# A nanobody against the OCT domain of Obg

The surface covered by this nanobody lies on the OCT domain of the GTPase Obg from Mesoplasma florum. It joins a helix, acidic at one end and studded with leucines, to a strand near the C terminus, with a hydrophobic groove between them.

Target sequence: RLEEDEEDIQIINKGNGRWEVAGDTIYKIYQKFPITTDDNLLLFNEKLKKSGVYDMLRERGVGAGDIVKVFEYELEWMD

Starting nanobody: QVQLQESGGGLVQAGGSLRLSCAGSGRTSLIVVRAWFRQAPGKEREFVSSIRTSGDTTVYRDSVKGRFTIARDNAANAVYLQMNSLKPEDTAVYYCAAQSRSVLNPYWGQGTQVTVSS

Here is the predicted structure of the unmutated complex.
């Protein structure tokens, strides 16, 4: 059970509408598409979706207006 | 928030041309990239082209380079995709997208069907 927190994708519910997304899969996407440029942000997010992160967030109850932290960036979730 | 509406899809013979439009409305000031994606039946949605909302930096998937041109009209809050030399494999629902600097998931339009007959 707790081994699933060590999977390639880690989703942490910090409470009060705050989430963190981390893990080796996320790091590898960031290396290809560093979100320091606007073009890469869109492509990063497309890859994040394809990896299943969006579905995992929805399954765990993310809602509109929640804040998702990805590395040093805090981004609003909108449905 | 941001609303996007595509138009300009339709049926066209191979070798033909279409111009897609994507009108944007709402709070667009934080949008940094506008883009086109497409999805054929039974396939995953795939990137087609993008353009920054400032400057003229554009990106294209390799299979459309030289045939498709993305452009923006800031005054109309619109983005266009000029599609030339269309092929049957370009058949798909085309979606426009907008990426905010402050919002994780992109905004999406409802899609417009493009069908290229041989």
């Amino acid at each position: 059970r707790l081994e699933e927190d060590e999977e390639d994708i880690q989703i942490i519910n910090k409470g009060n509408g705050r989430w963190e997304v981390a893990g080796d899969t996320i790091y590898k996407i960031y290396q290809k598409f560093p979100i320091t440029t606007d073009d890469n942000l869109l492509l990063f997010n497309e890859k994040l979706k394809k990896s299943g992160v969006y579905d995992m967030l929805r399954e765990r109850g993310v809602g509109a207006g929640d804040i998702v932290k990805v590395f040093e960036y805090e981004l609003e979730w909108m449905d | 928030q941001v609303q996007l509406q595509e138009s300009g899809g339709g049926l066209v013979q191979a070798g033909g041309s279409l111009r897609l439009s994507c009108a944007g409305s709402g709070r667009t000031s934080l949008i940094v990239v506008r883009a086109w994606f497409r999805q054929a039946p039974g396939k995953e949605r795939e990137f087609v082209s993008s353009i920054r909302t400032s400057g003229d930096t554009t990106v294209y998937r390799d299979s459309v380079k030289g045939r498709f041109t993305i452009a923006r009209d800031n005054a109309a809050n619109a983005v266009y995709l000029q599609m030339n030399s269309l092929k049957p494999e370009d058949t798909a629902v085309y979606y426009c997208a907008a990426q905010s600097r402050s919002v994780l998931n992109p905004y999406w339009g409802q899609g417009t069907q493009v069908t290229v007959s041989s």

Numbering is sequential along each chain and follows no antibody scheme. Nothing was measured: the structures were computed, and every outcome was inferred from them. Each step applied swaps to the binder and was compared with the running best, initially the starting design.

## The groove and the helix beside it

The first step was A35L+L104A+N105F. The binder's Ala35 grazed the target's Leu42, while Leu104 lay against target residues Val68, Leu75 and Trp77, and Asn105 against Tyr54, Trp77 and Met78. The predicted outcome for engagement of the target was a loss. No reliable pose emerged, perhaps because alanine left the groove underfilled.

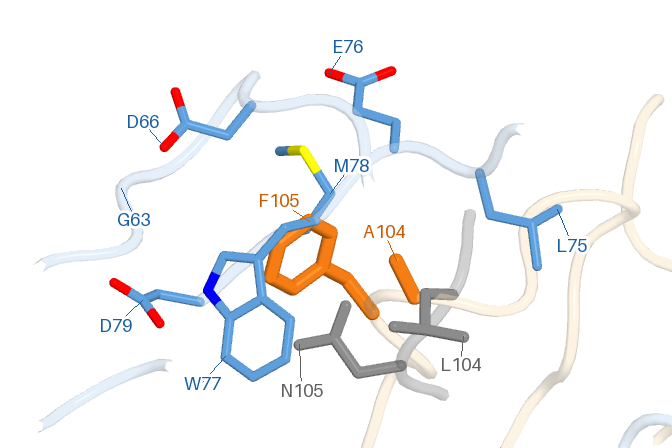
L104A and N105F near the target's Leu75, Trp77 and Met78, with old side chains gray, new ones orange and target residues blue. In every panel, a dashed line is a polar contact in that particular model; only those that persist from model to model count as bonds in the text.

Next came V32I+G55D. Val32 rested on the target's Asp38, and Gly55 had no lasting contact. Compared with the running best, the pair produced equivalent predicted binding and was not kept. Ile32 also reached the target's Leu41, to no evident benefit, while Asp55 stayed clear of the target.

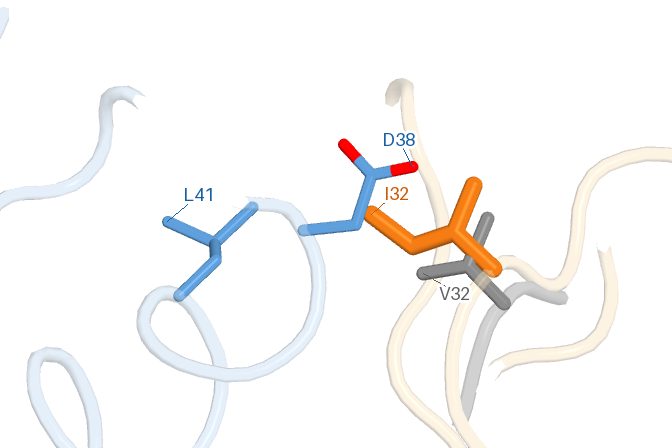
V32I beside the target's Asp38 and Leu41.

R101L+V103S+L104P altered CDR3, where Arg101 formed a salt bridge with the target's Asp38, Val103 touched its Glu76 and Met78, and Leu104 hydrogen-bonded through the backbone to its Asn45 and Glu76. As far as predicted binding went, this was detrimental. The complex could not be modelled with confidence. Leucine cannot form a salt bridge and proline has no backbone NH to donate, so either might have mattered.

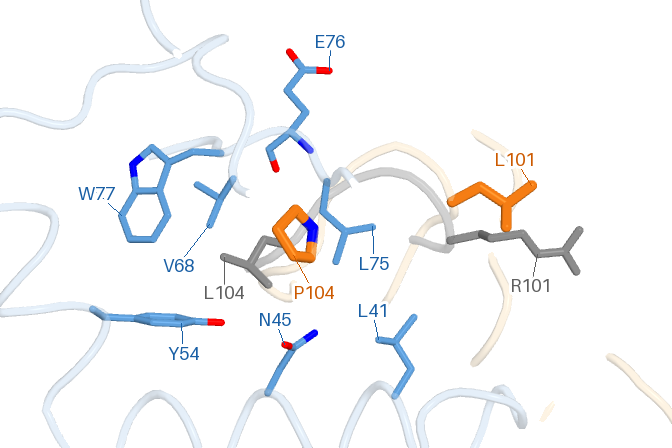
R101L and L104P near the target's Leu41, Asn45 and Glu76.

In Q99F+N105D, the outgoing Gln99 lay on the target's Leu41 and Leu42 and hydrogen-bonded to its Asn45, while Asn105 bonded to the backbone of its Met78. The variant lost predicted affinity, and its placement was uncertain. Phenylalanine could not supply glutamine's hydrogen bond, and aspartate may have suited this acidic target poorly.

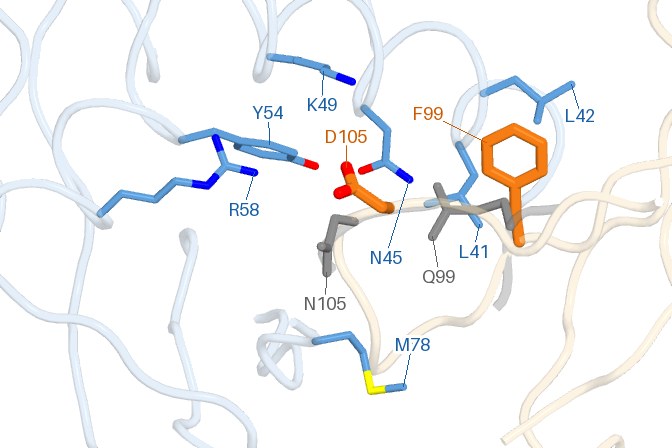
Q99F and N105D near the target's Leu42, Asn45 and Tyr54.

## The acidic end of the helix and the strand edge

V33R+R52N replaced Val33, which sat against the target's Asp38 and Leu42, and Arg52, which formed a salt bridge with its Asp39. Taken together, the swaps appeared to disfavor binding in the prediction. No dependable pose was found. An arginine at 33 apparently could not stand in for the one removed at 52.

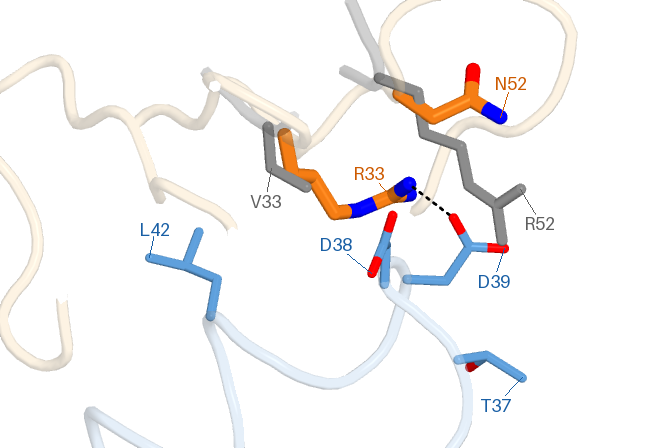
V33R and R52N near the target's Asp38, Asp39 and Leu42.

V33I+V103I added a carbon to each of two valines, Val33 on the target's helix and Val103 by its Glu76 and Met78. This pair weakened modelled binding. The binder had no settled position, and the earlier contacts do not explain why such mild changes mattered.

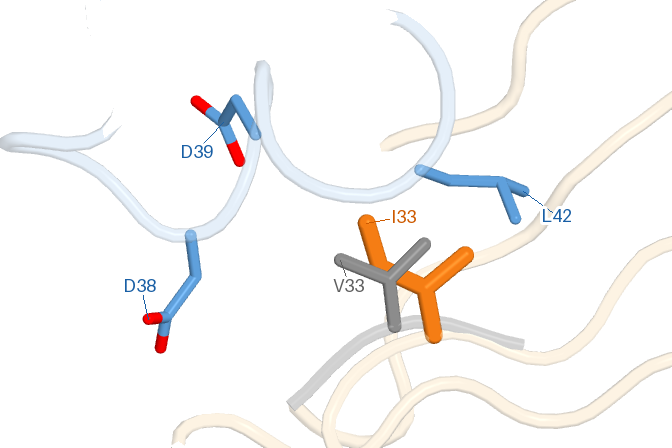
V33I near the target's Asp38, Asp39 and Leu42.

A35S+Q99Y+R101F+L104S changed Ala35 and Gln99, both by the target's Leu42, along with Arg101 at its Asp38 and Leu104 in the groove. The computed outcome was a loss, with no trustworthy pose. Removing a salt bridge and putting a small polar residue into a hydrophobic site were both plausible causes.

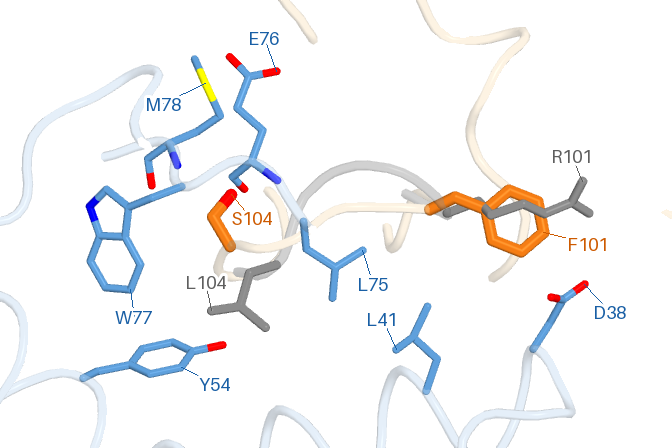
R101F and L104S near the target's Asp38, Leu75 and Trp77.

R52Y+V59L+V103I followed. Arg52 paired with the target's Asp39, Val59 only brushed that aspartate, and Val103 lay along the target's strand. Against the running best, the set produced looser predicted binding. The pose was unresolved, and the missing charge at 52 was one suspect among the swaps.

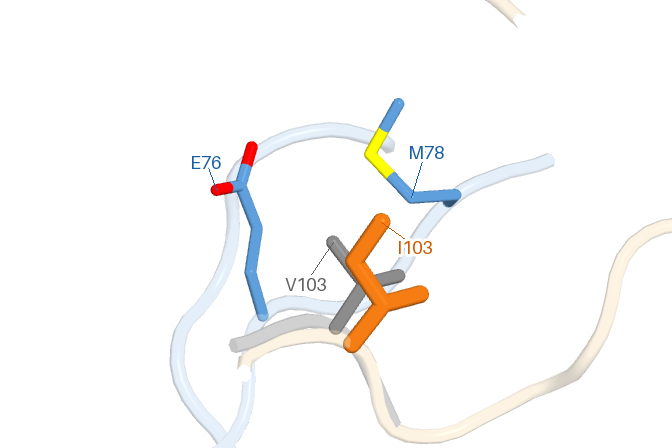
V103I near the target's Glu76 and Met78.

V33R+A35I+Q99L+L104F replaced Val33, Ala35 and Gln99, all around the target's Leu42, and the groove residue Leu104. For expected binding, the combination was detrimental. No convincing complex formed in the model, possibly because the added bulk crowded the helix and groove.

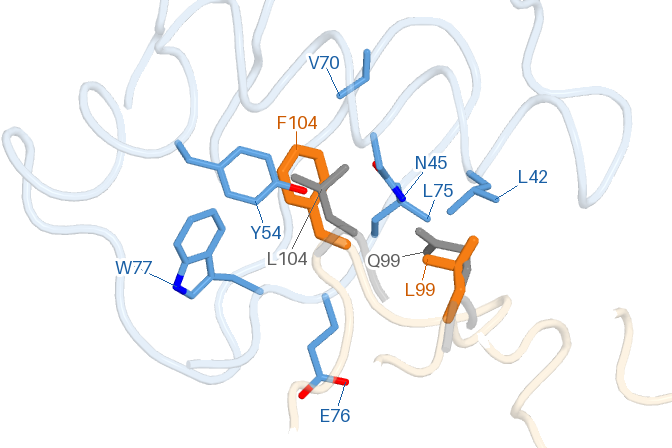
Q99L and L104F near the target's Leu42, Asn45 and Trp77.

## CDR3 along the target's strand

Then came T57R+S102G+V103I+L104H. Thr57 skimmed the target's Asp39, Ser102 paired backbone to backbone with its Glu76, Val103 touched its Glu76 and Met78, and Leu104 occupied the groove. The variant gained greatly in predicted affinity and became the running best.

The loop had shifted register. Ile103 now filled the groove, against the target's Leu48, Tyr54, Val68, Leu75 and Trp77, and made backbone hydrogen bonds with its Glu76 and Met78. His104 moved onto the target's Met78, and the backbones of Gly102 and His104 bonded to its Asn45, which Gln99 now touched without a hydrogen bond. Arg57 added a salt bridge to the target's Asp39.

V103I had already appeared in losing variants, so its value probably depended on its companions. Glycine's flexibility may have allowed the shift, though no swap was isolated.

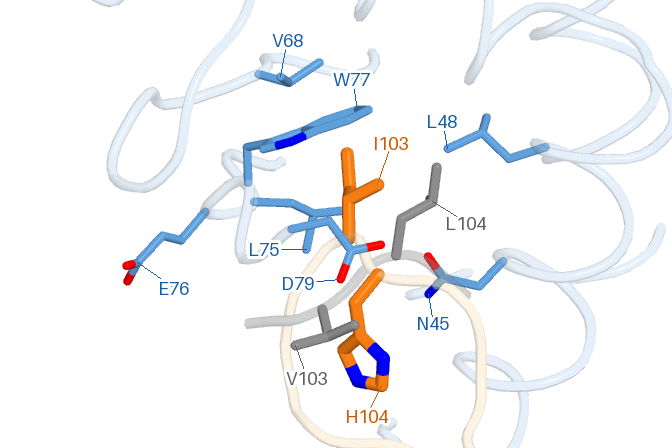
V103I and L104H among the target's Asn45, Leu48, Leu75 and Trp77.

S50A+R101N was made on this new background. Ser50 was marginally in touch with the target's Asp39, while Arg101 bridged to its Asp38 and leaned on its Leu41. Together, the swaps appeared to disfavor modelled binding strongly. No firm pose remained, perhaps because asparagine lacked arginine's charge and reach.

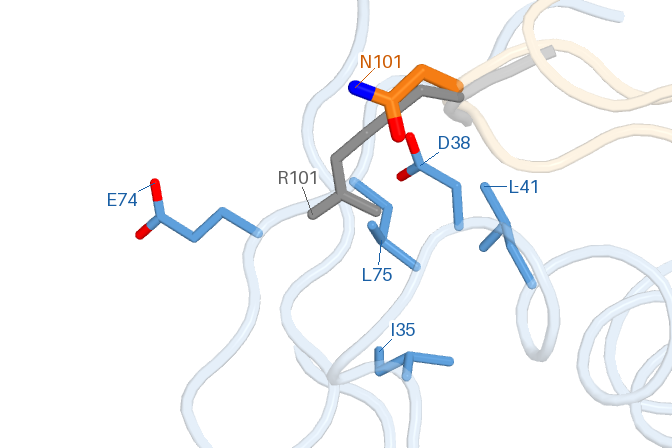
R101N near the target's Asp38 and Leu41.

A97W+H104K replaced Ala97, which just reached the target's Leu42, and His104, which contacted its Asn45 and Met78. The pair sharply weakened predicted binding and left the placement in doubt. Tryptophan may have been too large for the base of CDR3, although lysine could also have contributed.

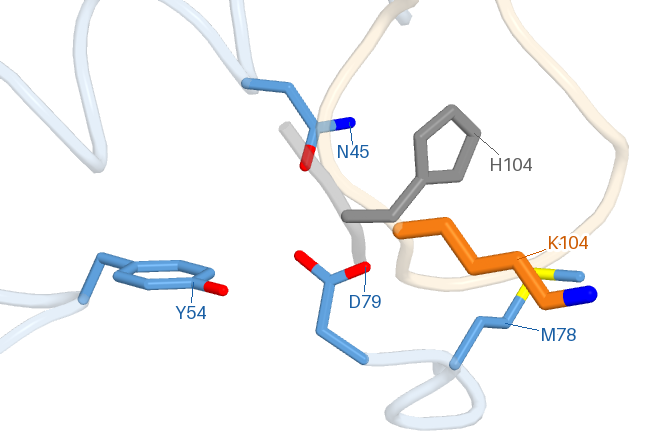
H104K near the target's Asn45, Met78 and Asp79.

## Around the target's Met78 and the rim of the groove

In L30R+G55D+S100A, the outgoing Leu30 grazed the target's Met78, Ser100 rested on it, and Gly55 made no steady contact. The predicted outcome was an improvement, and all three swaps were carried forward. Arg30 formed a salt bridge with the target's Glu76 and lay against its Met78, which Ala100 also touched. The binder's Asn105 gained a hydrogen bond to the target's Lys49. The new charge pair was a likely contributor, whereas Asp55 again made no lasting contact.

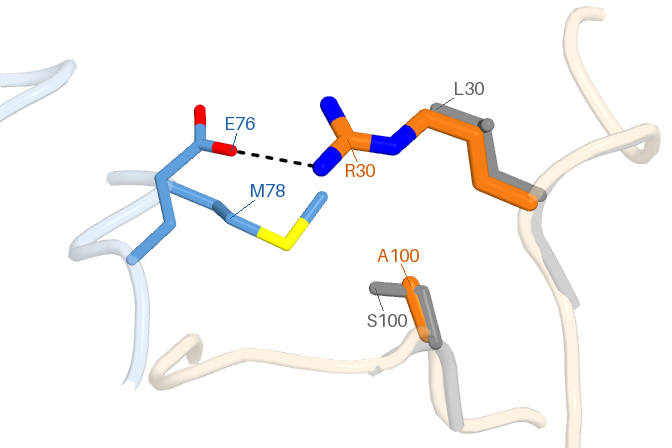
L30R and S100A beside the target's Glu76 and Met78.

V32G+A100R+I103T changed Val32 on the target's Asp38, Ala100 on its Met78, and Ile103 in the groove. Compared with the running best, it produced much looser computed binding. The pose moved, leaving Gly32 and Arg100 with only glancing contacts. Thr103 touched the target's Asn45 and Met78, without the groove packing or strand pairing. Threonine was probably too small and polar to anchor the loop.

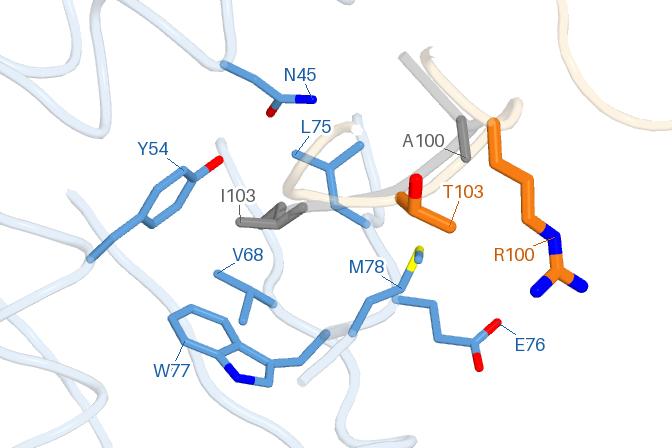
A100R and I103T near the target's Asn45, Trp77 and Met78.

R30K+R52A+I103P replaced Arg30 and Arg52, partners of the target's Glu76 and Asp39, together with the strand-paired Ile103. As far as predicted binding went, this was severely detrimental, and no credible pose was obtained. Lysine kept a positive charge, but alanine did not, and proline could not offer the strand a backbone NH.

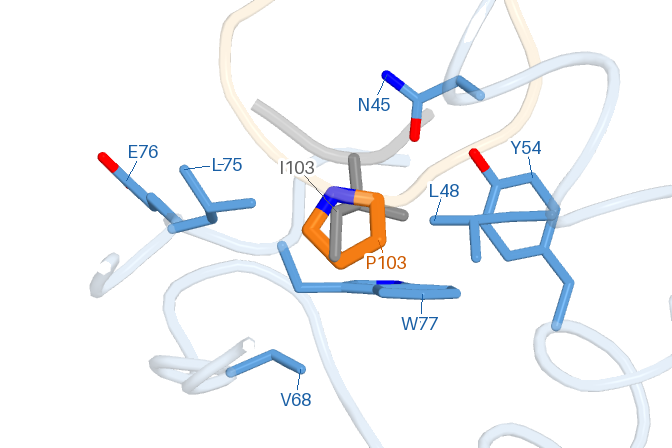
I103P near the target's Leu48, Leu75, Glu76 and Trp77.

R52P+G102L exchanged Arg52, at the target's Asp39, and Gly102, whose backbone bonded to its Asn45. The variant lost much of its predicted affinity and could not be placed reliably. The deleted salt bridge, strain from proline or crowding by leucine could each have been responsible.

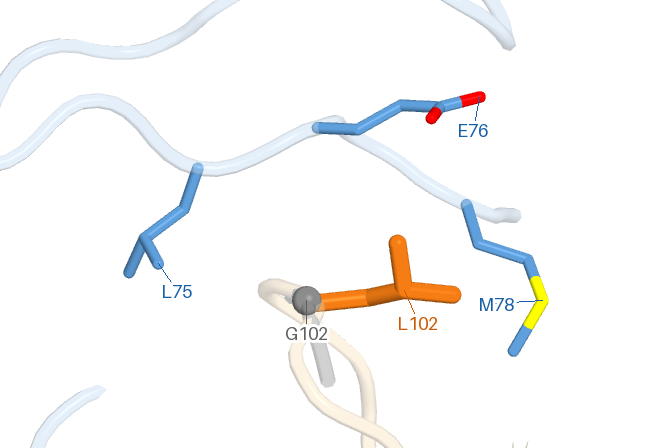
G102L near the target's Leu75, Glu76 and Met78.

G102A+N105L changed the same glycine at the target's Asn45, plus Asn105, which hydrogen-bonded to its Lys49 and, through the backbone, its Asp79. Taken together, these appeared to favor binding in the model, giving a new running best. Ala102 kept the backbone bond and added contact with the target's Met78. Leu105 gave up the hydrogen bonds and settled against the target's Lys49 and Tyr54. Nonpolar packing seemingly outweighed the lost polar contacts.

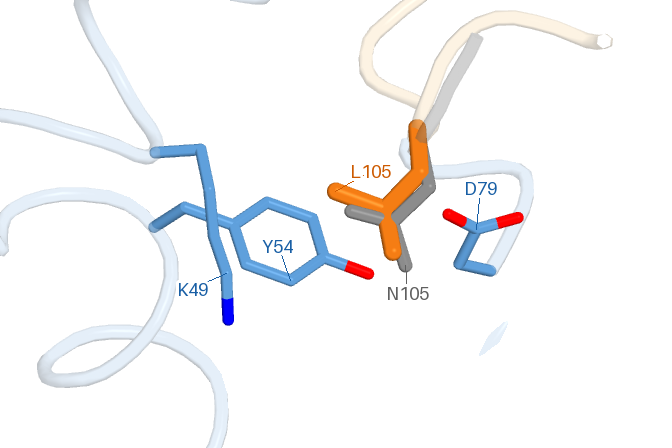
N105L beside the target's Lys49, Tyr54 and Asp79.

A102I+I103G replaced Ala102, by the target's Asn45 and Met78, and the groove-filling Ile103. This pair greatly weakened expected binding, with no well-defined pose. Glycine presumably left the groove empty, and an isoleucine one position earlier did not compensate.

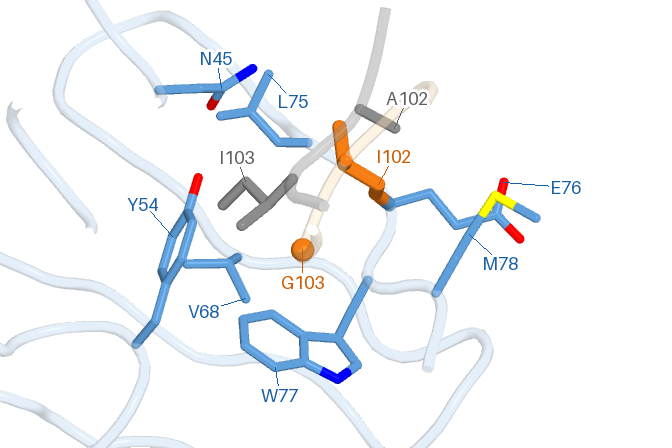
A102I and I103G near the target's Val68, Leu75, Trp77 and Met78.

R101K+A102Y+H104N+Y107W altered Arg101, on the target's Asp38, Leu41 and Leu75, along with Ala102 and His104 at its Asn45 and Met78, and Tyr107, which brushed its Met78. The predicted outcome was a large loss, and the pose was indeterminate. Tyrosine may not have fitted at 102, but the other swaps could not be cleared.

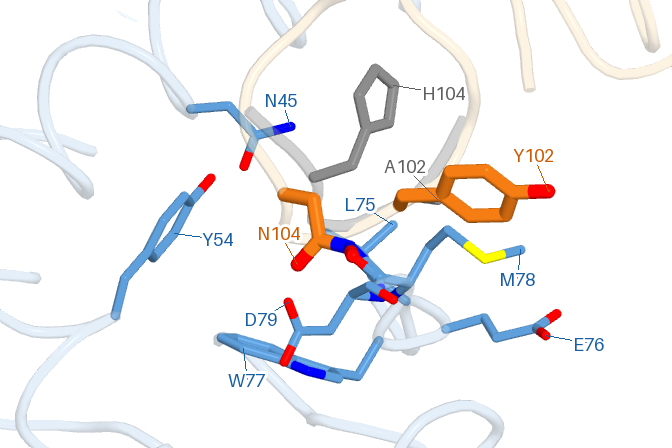
A102Y and H104N near the target's Asn45, Glu76 and Met78.

## The whole interface

The best design overall was the one reached with G102A+N105L. It carried L30R+G55D+T57R+S100A+G102A+V103I+L104H+N105L, had a confidently modelled interface, and was predicted to bind far better than the start.

Final nanobody: QVQLQESGGGLVQAGGSLRLSCAGSGRTSRIVVRAWFRQAPGKEREFVSSIRTSDDRTVYRDSVKGRFTIARDNAANAVYLQMNSLKPEDTAVYYCAAQARAIHLPYWGQGTQVTVSS

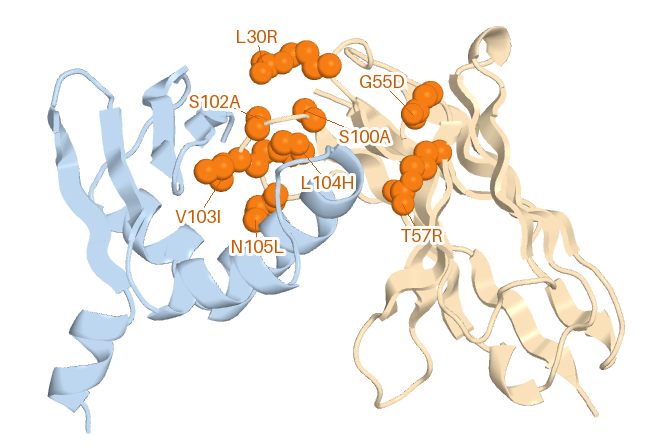
The final complex, with the target pale blue, the binder pale orange and side chains that differ from the start as orange spheres.

The predictions favored a hydrophobic anchor in the target's groove, supplied by the binder's Ile103, with its backbone paired to the target's Glu76 and Met78. Around it they favored small residues at binder positions 100 and 102, histidine at 104, and leucine at 105 against the target's Lys49 and Tyr54. The binder's Phe37, Gln99, Pro106 and Trp108 covered the target's Leu42.

They also favored arginines facing the target's acids: binder position 30 to Glu76, 45 to Glu46, 52 and 57 to Asp39, and 101 to Asp38.

The changes to avoid were glycine, threonine or proline at the anchor, bulk at binder position 102, and replacement of the binder's Arg52, Arg101, Val33 or Gln99. Each came with other swaps, so these warnings remain inferences from combinations.